A binder at this site faced a mixed chemical problem: a strand offering backbone hydrogen bonds, a hydrophobic patch between strand and helix, and arginines on either side. The target was the lasso peptide biosynthesis PqqD family chaperone from Micromonospora ureilytica, and the binder was an antibody Fv. All structures and binding effects here were computed, and none was tested experimentally.

Target sequence: MTLSLRRDVVLNEVDDGLVLLDERTGRYWHLNGTAEQMLRELLAGHSPAETAHRLTAVPANDAPVDDEFRNRVTADVQAFVDGLVRAKLVTT

Starting Fv: VH: EVQLVESGGGLVQPGGSLRLSCATSGFTSSLDEDSWVRQAPGKGLVWIGEVLSGNALYNYTPSLKDQFTISRDNAKNTLYLQMNSLRAEDTAVYYCTREVIIERDGEEELIFYWGQGTLVTVSS VL: DIQMTQSPSSLSASVGDRVTITCRASQDVEDDLNWYQQKPGKAPKLLIYYADKLASGVPSRFSGSGSGTDFTFTISSLQPEDIATYYCQQGLLGSRTFGQGTKLEIK

This is the structural model for those sequences.
Amino acid sequence: MTLSLRRDVVLNEVDDGLVLLDERTGRYWHLNGTAEQMLRELLAGHSPAETAHRLTAVPANDAPVDDEFRNRVTADVQAFVDGLVRAKLVTT
Amino acid sequence: EVQLVESGGGLVQPGGSLRLSCATSGFTSSLDEDSWVRQAPGKGLVWIGEVLSGNALYNYTPSLKDQFTISRDNAKNTLYLQMNSLRAEDTAVYYCTREVIIERDGEEELIFYWGQGTLVTVSS
Amino acid sequence: DIQMTQSPSSLSASVGDRVTITCRASQDVEDDLNWYQQKPGKAPKLLIYYADKLASGVPSRFSGSGSGTDFTFTISSLQPEDIATYYCQQGLLGSRTFGQGTKLEIK
Repeated sequence: MTLSLRRDVVLNEVDDGLVLLDERTGRYWHLNGTAEQMLRELLAGHSPAETAHRLTAVPANDAPVDDEFRNRVTADVQAFVDGLVRAKLVTT
Repeated sequence: EVQLVESGGGLVQPGGSLRLSCATSGFTSSLDEDSWVRQAPGKGLVWIGEVLSGNALYNYTPSLKDQFTISRDNAKNTLYLQMNSLRAEDTAVYYCTREVIIERDGEEELIFYWGQGTLVTVSS
Repeated sequence: DIQMTQSPSSLSASVGDRVTITCRASQDVEDDLNWYQQKPGKAPKLLIYYADKLASGVPSRFSGSGSGTDFTFTISSLQPEDIATYYCQQGLLGSRTFGQGTKLEIK
């Protein structure tokens, strides 16, 4: 799956995050911090599974990230993609 | 079946803040849209804003964005509206809504769920 | 911002009458136009979506038509329980703007 912004959608970096402006409708969408990271990875060409792996690859402590947690994060990334498609912000 | 129950309304003084909650139950989907809508006494409906993808994407009526913040706690299935710097004109019944899209026979069917509303009164 | 203007603001009609309410958008909203019914003291209820599609469980006397900027909502034969305020709402542009409402009363 290759994800790209629709031609009328502009990505703007603001003080503490990303905003997607839909120039056709005049709507703007604010992304929370996790959504910002997901979008950057997806636009760079990573799949939902690859994005989830990159989001969970932080060596925070001795507790390893298991496959069940990564599967849940992958589902979250896919739901985010579904929301972007529903909002007509991206093409796949 | 989806049910929405608002809470947290009441009397607040001008300049005050209040957080409304909307507890949701029933089946949900990542495609559902959650919104807040208000209605001042004797007046029409005013859309405040929405969240998509659980808690990822937010859109607001521009004139209300600086005063209102929408958030969602997916673990608690609860939508929130944080209201700040409240004024008398913010007195209204506040509704939460959920828009659900169901595909049937290749066509989309749209279902809107509304809570019963919670009254916020801004008065000295 | 998109302005949604309903006409008339209020009307009275007799049981059995055909009732027509119009909604005009300040910009093209395609077919993304909903109609809601709100009875006193109650939350709104969706009647029509995508301009002309009847919501589940809504009586067939209700209908909608139009596209672009001009939309019409019709009750083919007014019933006593149809006393309510009716709102249109566009969902395509900017915020999801409601019209100002049309109050319907029985003569």

Binder residues are marked HC (heavy chain) or LC (light chain) and numbered sequentially along each chain; unmarked residues belong to the target. Each variant was compared with the baseline, the best design up to that point.

## Variant 1: HC 52

The mutation was glutamine in place of HC Leu52, which lay against Trp29. With it, predicted binding weakened. Glutamine still reached Trp29, but a polar amide probably suited the indole ring less well than leucine did.

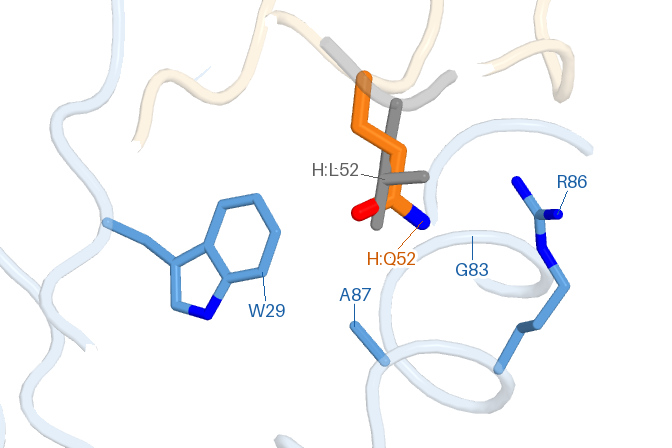
Glutamine (orange) in place of HC Leu52 (gray), with target Trp29, Gly83, Arg86 and Ala87 in blue. The close-ups each come from a single predicted structure, whose polar contacts are dashed; the text goes by what most predictions agree on, which may be fewer bonds.

## Variant 2: HC 33 and 58

This variant put alanine in place of HC Glu33, a salt-bridge partner of Arg86, and serine in place of HC Tyr58, which paired backbones with His30. The computed effect was favorable, and both mutations entered the baseline.

The salt bridge disappeared, the pairing survived, and HC Tyr60 gained a backbone hydrogen bond to Tyr28. The bridge may have been dispensable because HC Glu99 also paired with Arg86, though neither mutation could be credited alone.

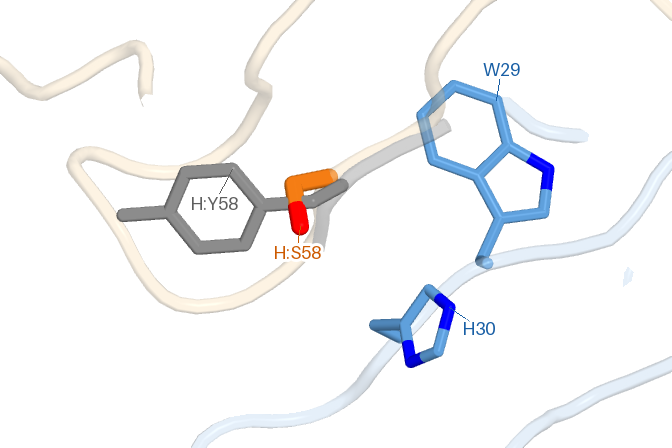
Serine in place of HC Tyr58, beside Trp29 and His30.

## Variant 3: HC 57, LC 94 and 96

Arginine went in place of HC Leu57, which nestled among Trp29, Leu31, Phe80 and Leu84. With it came arginine in place of LC Gly94, backbone-bonded to Thr25 and Arg27, and proline in place of LC Arg96, near Arg27 and Arg86.

The complex was predicted to be far looser than the baseline's, and no reliable binding geometry emerged. Burying a charge in the hydrophobic patch was one plausible cause.

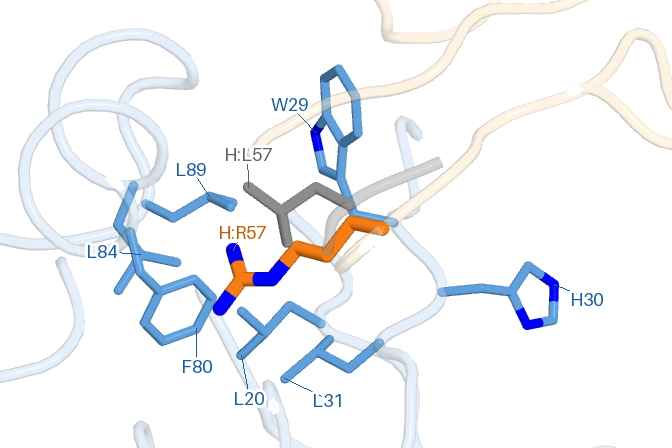
Arginine in place of HC Leu57, overlaid on the earlier pose near Trp29, Leu31, Phe80 and Leu84.

## Variant 4: HC 53 and 58, LC 96

Here aspartate stood in place of HC Ser53, asparagine in place of HC Ser58, and glutamine in place of LC Arg96. The serines had hydrogen-bonded to the backbones of Ala79 and His30, respectively, and the arginine had faced Arg27 and Arg86. With these mutations, modelled binding weakened sharply.

The binder shifted. HC Glu50 gained a salt bridge to Arg27, but backbone hydrogen bonds to Arg86, Tyr28 and Arg27 were lost, apparently outweighing any relief of charge repulsion.

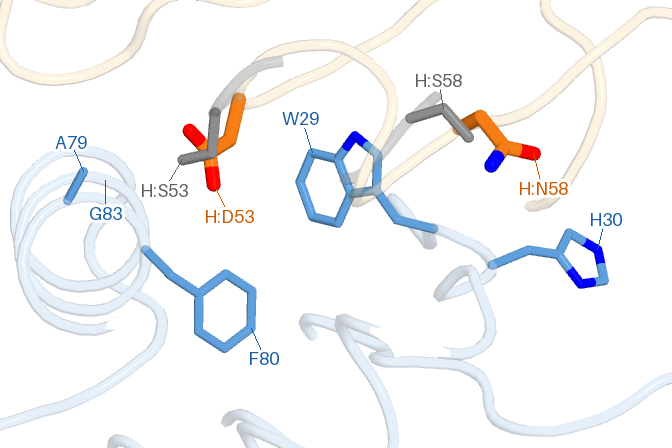
Asparagine in place of HC Ser58 and aspartate in place of HC Ser53, near His30, Ala79 and Phe80.

## Variant 5: HC 53, LC 93

Alanine in place of HC Ser53, the partner of Ala79, accompanied tyrosine in place of LC Leu93, which rested on Thr25. The predicted effect was neutral, so the baseline stayed.

Tyrosine kept the Thr25 contact, while hydrogen bonds to Ala79, Tyr28 and Thr25 disappeared. Either those bonds contributed little or the new side chains compensated.

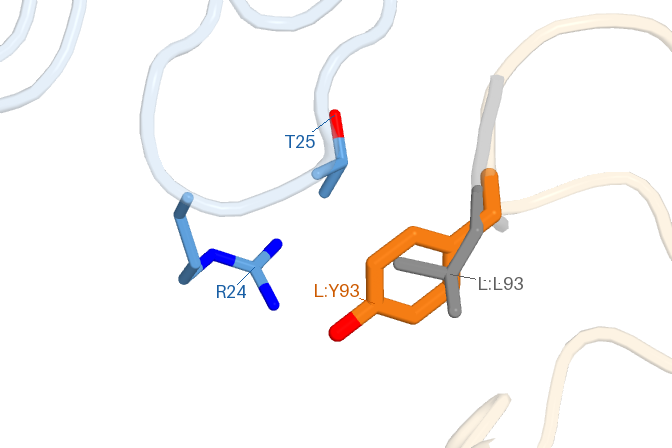
Tyrosine in place of LC Leu93, beside Arg24 and Thr25.

## Variant 6: HC 50 and 53, LC 93

The mutations were glutamine in place of HC Glu50, proline in place of HC Ser53, and serine in place of LC Leu93. The old residues touched Trp29, Ala79 and Thr25, respectively. The modelled complex was much looser than the baseline's.

LC Ser93 now bonded to the Ala87 backbone, while LC Gly91 and LC Gly94 lost bonds to Arg27 and Thr25. This suggested that the light-chain loop had slipped from its seat.

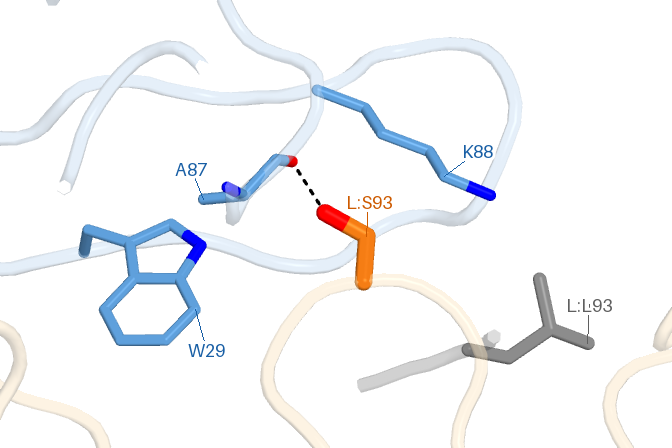
Serine in place of LC Leu93, near Trp29, Ala87 and Lys88, with the old binder overlaid on the new pose.

## Variant 7: HC 56, LC 92

Methionine went in place of HC Ala56, which touched Phe80 and paired backbones with Asn32, and valine in place of LC Leu92, which touched Thr25. With both, predicted binding held steady, and neither was kept.

Methionine added contacts with Ala35 and Met38, whereas valine only grazed Thr25 and Arg27. Gain and loss may have cancelled.

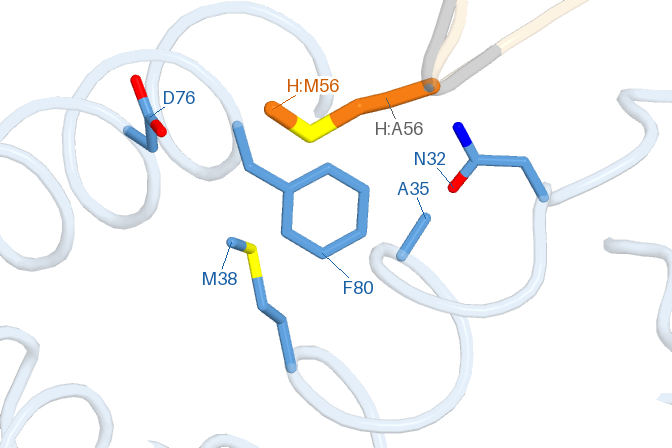
Methionine in place of HC Ala56, near Asn32, Ala35, Met38 and Phe80.

## Variant 8: HC 57 and 58

This variant had serine in place of HC Leu57, in the hydrophobic patch, and alanine in place of HC Ser58, opposite His30. The computed effect was strongly unfavorable, and the binder could not be placed reliably. Since alanine can still pair through its backbone, losing leucine's packing seemed the likelier cause.

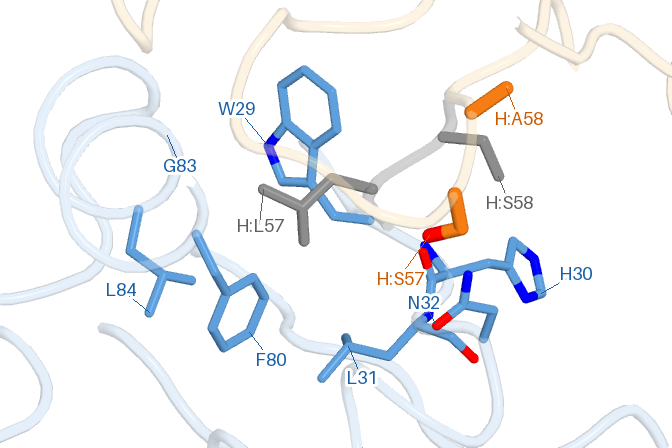
Serine in place of HC Leu57 and alanine in place of HC Ser58, overlaid on the earlier pose near Trp29, His30 and Phe80.

## Variant 9: HC 33 and 53, LC 92

Lysine went in place of HC Ala33, which brushed Arg86, tyrosine in place of HC Ser53, bonded to Ala79, and serine in place of LC Leu92, on Thr25. The complex was expected to be far looser than the baseline's.

Its geometry was uncertain. Repulsion from Arg86 and crowding against the helix were both possible explanations.

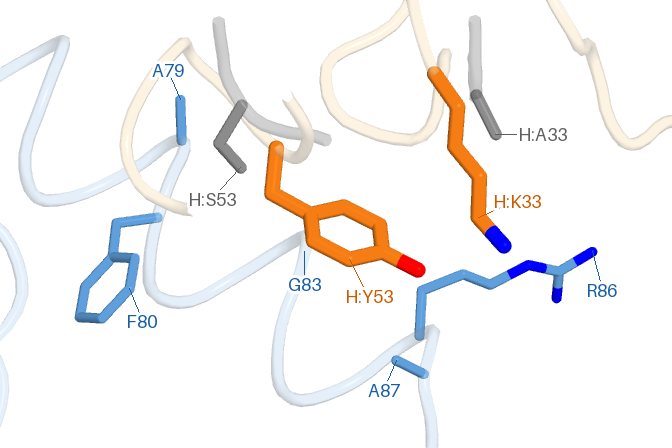
Tyrosine in place of HC Ser53 and lysine in place of HC Ala33, near Ala79, Gly83 and Arg86.

## Variant 10: HC 53, LC 93

Arginine in place of HC Ser53, bonded to Ala79, came with glutamate in place of LC Leu93, on Thr25. With this pair, predicted binding fell steeply. No dependable pose showed why, although arginine may have been too bulky so close to the helix.

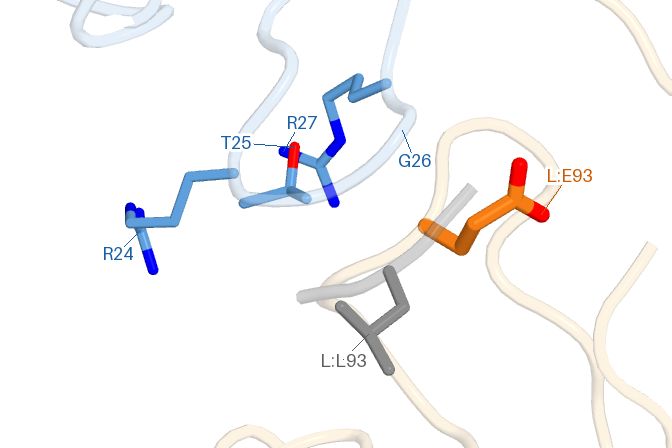
Glutamate in place of LC Leu93, beside the target stretch from Arg24 to Arg27.

## Variant 11: HC 32 and 57, LC 94

Glycine stood in place of HC Asp32, which grazed Arg86, alanine in place of HC Leu57, in the hydrophobic patch, and asparagine in place of LC Gly94, bonded to Thr25 and Arg27. The modelled effect was highly unfavorable.

Alanine retained only Trp29, and asparagine leaned on Arg27 without glycine's backbone bonds. Bonds to Arg86 and Tyr28 also vanished, so the damage was probably spread across both chains.

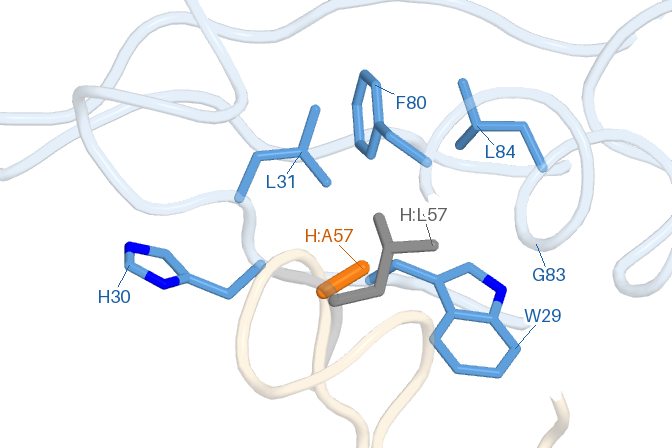
Alanine in place of HC Leu57, with Trp29, Leu31, Phe80 and Leu84.

## Variant 12: HC 33 and 57

Aspartate went in place of HC Ala33, at the edge of Arg86, and phenylalanine in place of HC Leu57, between Trp29 and the helix. The predicted complex was much looser than the baseline's and had no trustworthy pose. The rigid ring may have fitted the pocket poorly, though aspartate could also have contributed.

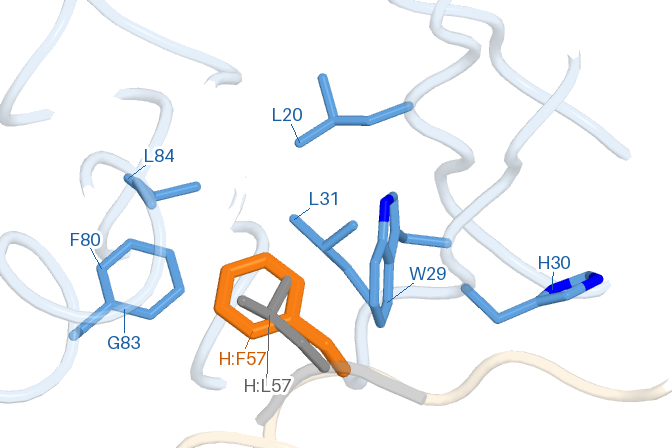
Phenylalanine in place of HC Leu57, with Leu20, Trp29, Leu31, Phe80 and Leu84.

## Variant 13: LC 92 and 94

This variant put aspartate in place of both LC Leu92, which touched Thr25, and LC Gly94, bonded to Thr25 and Arg27. With them, computed binding weakened.

LC Asp92 formed a salt bridge with Arg24. LC Asp94 kept the Thr25 bond and touched Gly26 but lost the Arg27 bond, and HC Tyr60 released Tyr28. The new charge pair apparently did not repay those losses.

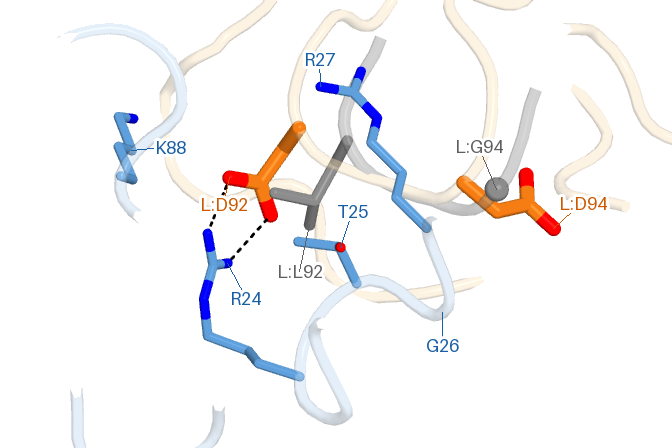
Aspartates in place of LC Leu92 and LC Gly94, near Arg24, Thr25, Gly26 and Arg27.

## Variant 14: HC 57, LC 94

Valine went in place of both HC Leu57, in the hydrophobic pocket, and LC Gly94, against Thr25 and Arg27. The predicted effect was severely unfavorable, leaving the binding mode unresolved. Short, beta-branched valine might have underfilled the pocket, strained the light-chain loop, or both.

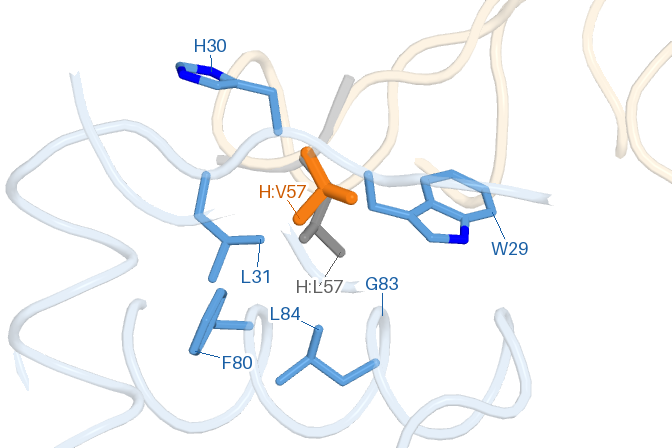
Valine in place of HC Leu57, with Trp29, Leu31, Phe80 and Leu84.

## Variant 15: HC 101

The sole mutation was leucine in place of HC Ile101, which lay against Arg86. The complex was predicted to be tighter than the baseline's, and the mutation was carried forward.

Leucine only skimmed Arg86, while HC Leu52 gained contact with Gly83. The altered branching may have let the heavy chain settle better, but the contacts did not clearly explain the gain.

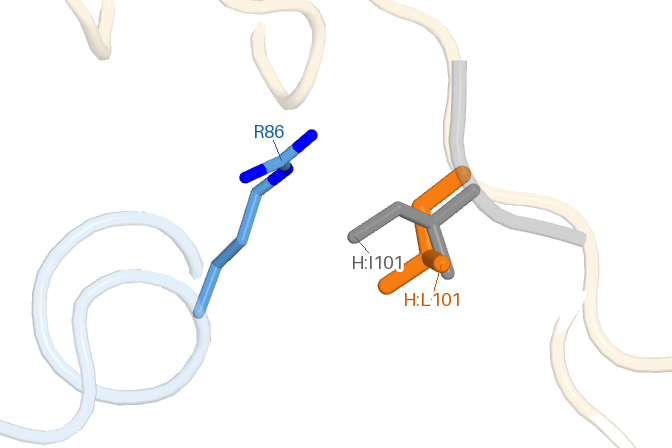
Leucine in place of HC Ile101, beside Arg86.

## Variant 16: HC 53 and 56, LC 93

Glycine went in place of HC Ser53, bonded to Ala79, serine in place of HC Ala56, against Asn32 and Phe80, and arginine in place of LC Leu93, on Thr25. With these, predicted binding improved, and all three joined the baseline.

Arginine kept the Thr25 contact and hydrogen-bonded to the Arg24 backbone. HC Ser56 still touched Phe80, the bonds from HC positions 53 and 56 lapsed, and HC Leu52 traded Gly83 for Ala87. The new bond or extra room beside the helix may have helped, but no mutation was isolated.

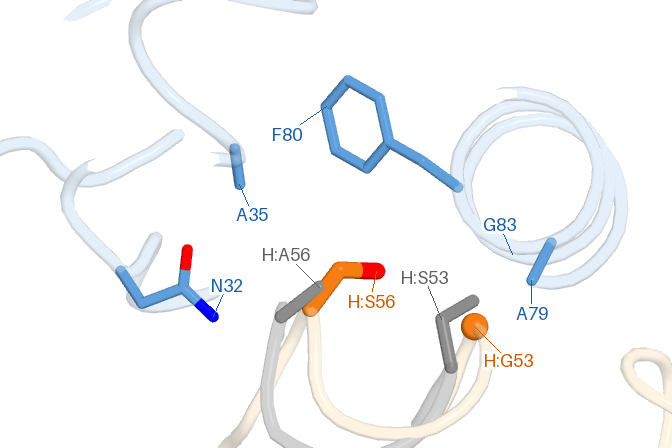
Serine in place of HC Ala56 and glycine in place of HC Ser53, near Asn32, Ala79 and Phe80.

## What the predictions favored

Variant 16 was the best overall, with predicted binding far better than the start. It carried HC Ala33, HC Gly53, HC Ser56, HC Ser58, HC Leu101 and LC Arg93.

Final Fv: VH: EVQLVESGGGLVQPGGSLRLSCATSGFTSSLDADSWVRQAPGKGLVWIGEVLGGNSLSNYTPSLKDQFTISRDNAKNTLYLQMNSLRAEDTAVYYCTREVLIERDGEEELIFYWGQGTLVTVSS VL: DIQMTQSPSSLSASVGDRVTITCRASQDVEDDLNWYQQKPGKAPKLLIYYADKLASGVPSRFSGSGSGTDFTFTISSLQPEDIATYYCQQGLRGSRTFGQGTKLEIK

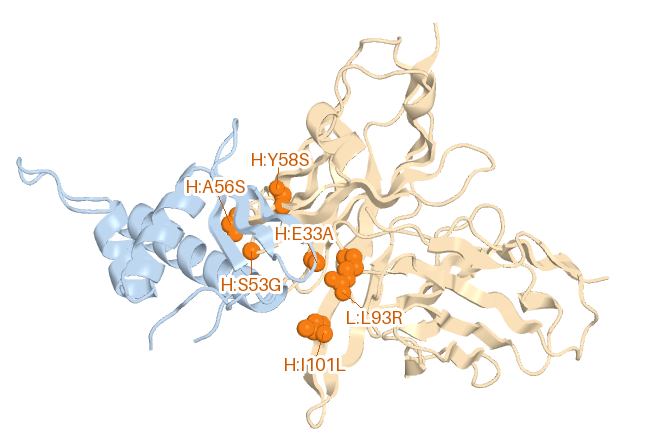
The final complex, with the target pale blue, the binder pale orange and side chains that differ from the start as orange spheres.

The predictions favored leucine at HC 57, filling the pocket lined by Trp29, Leu31, Phe80 and Leu84. Every variant replacing it fared far worse, although each carried other mutations too. Around it, they favored nonpolar HC Leu52 on Trp29, backbone pairing between HC 58 and His30, and a small residue at HC 53.

On the flanks, the best model paired HC Glu99 with Arg86, with leucine alongside at HC 101, and held Thr25 and Arg27 through the backbones of LC Gly91 and LC Gly94. HC 56 and LC 93 accepted more varied side chains. The choices to avoid, judged mostly from combined mutations, were bulk, charge or proline at HC 53, any side chain at LC 94, and salt bridges gained at the expense of backbone hydrogen bonds.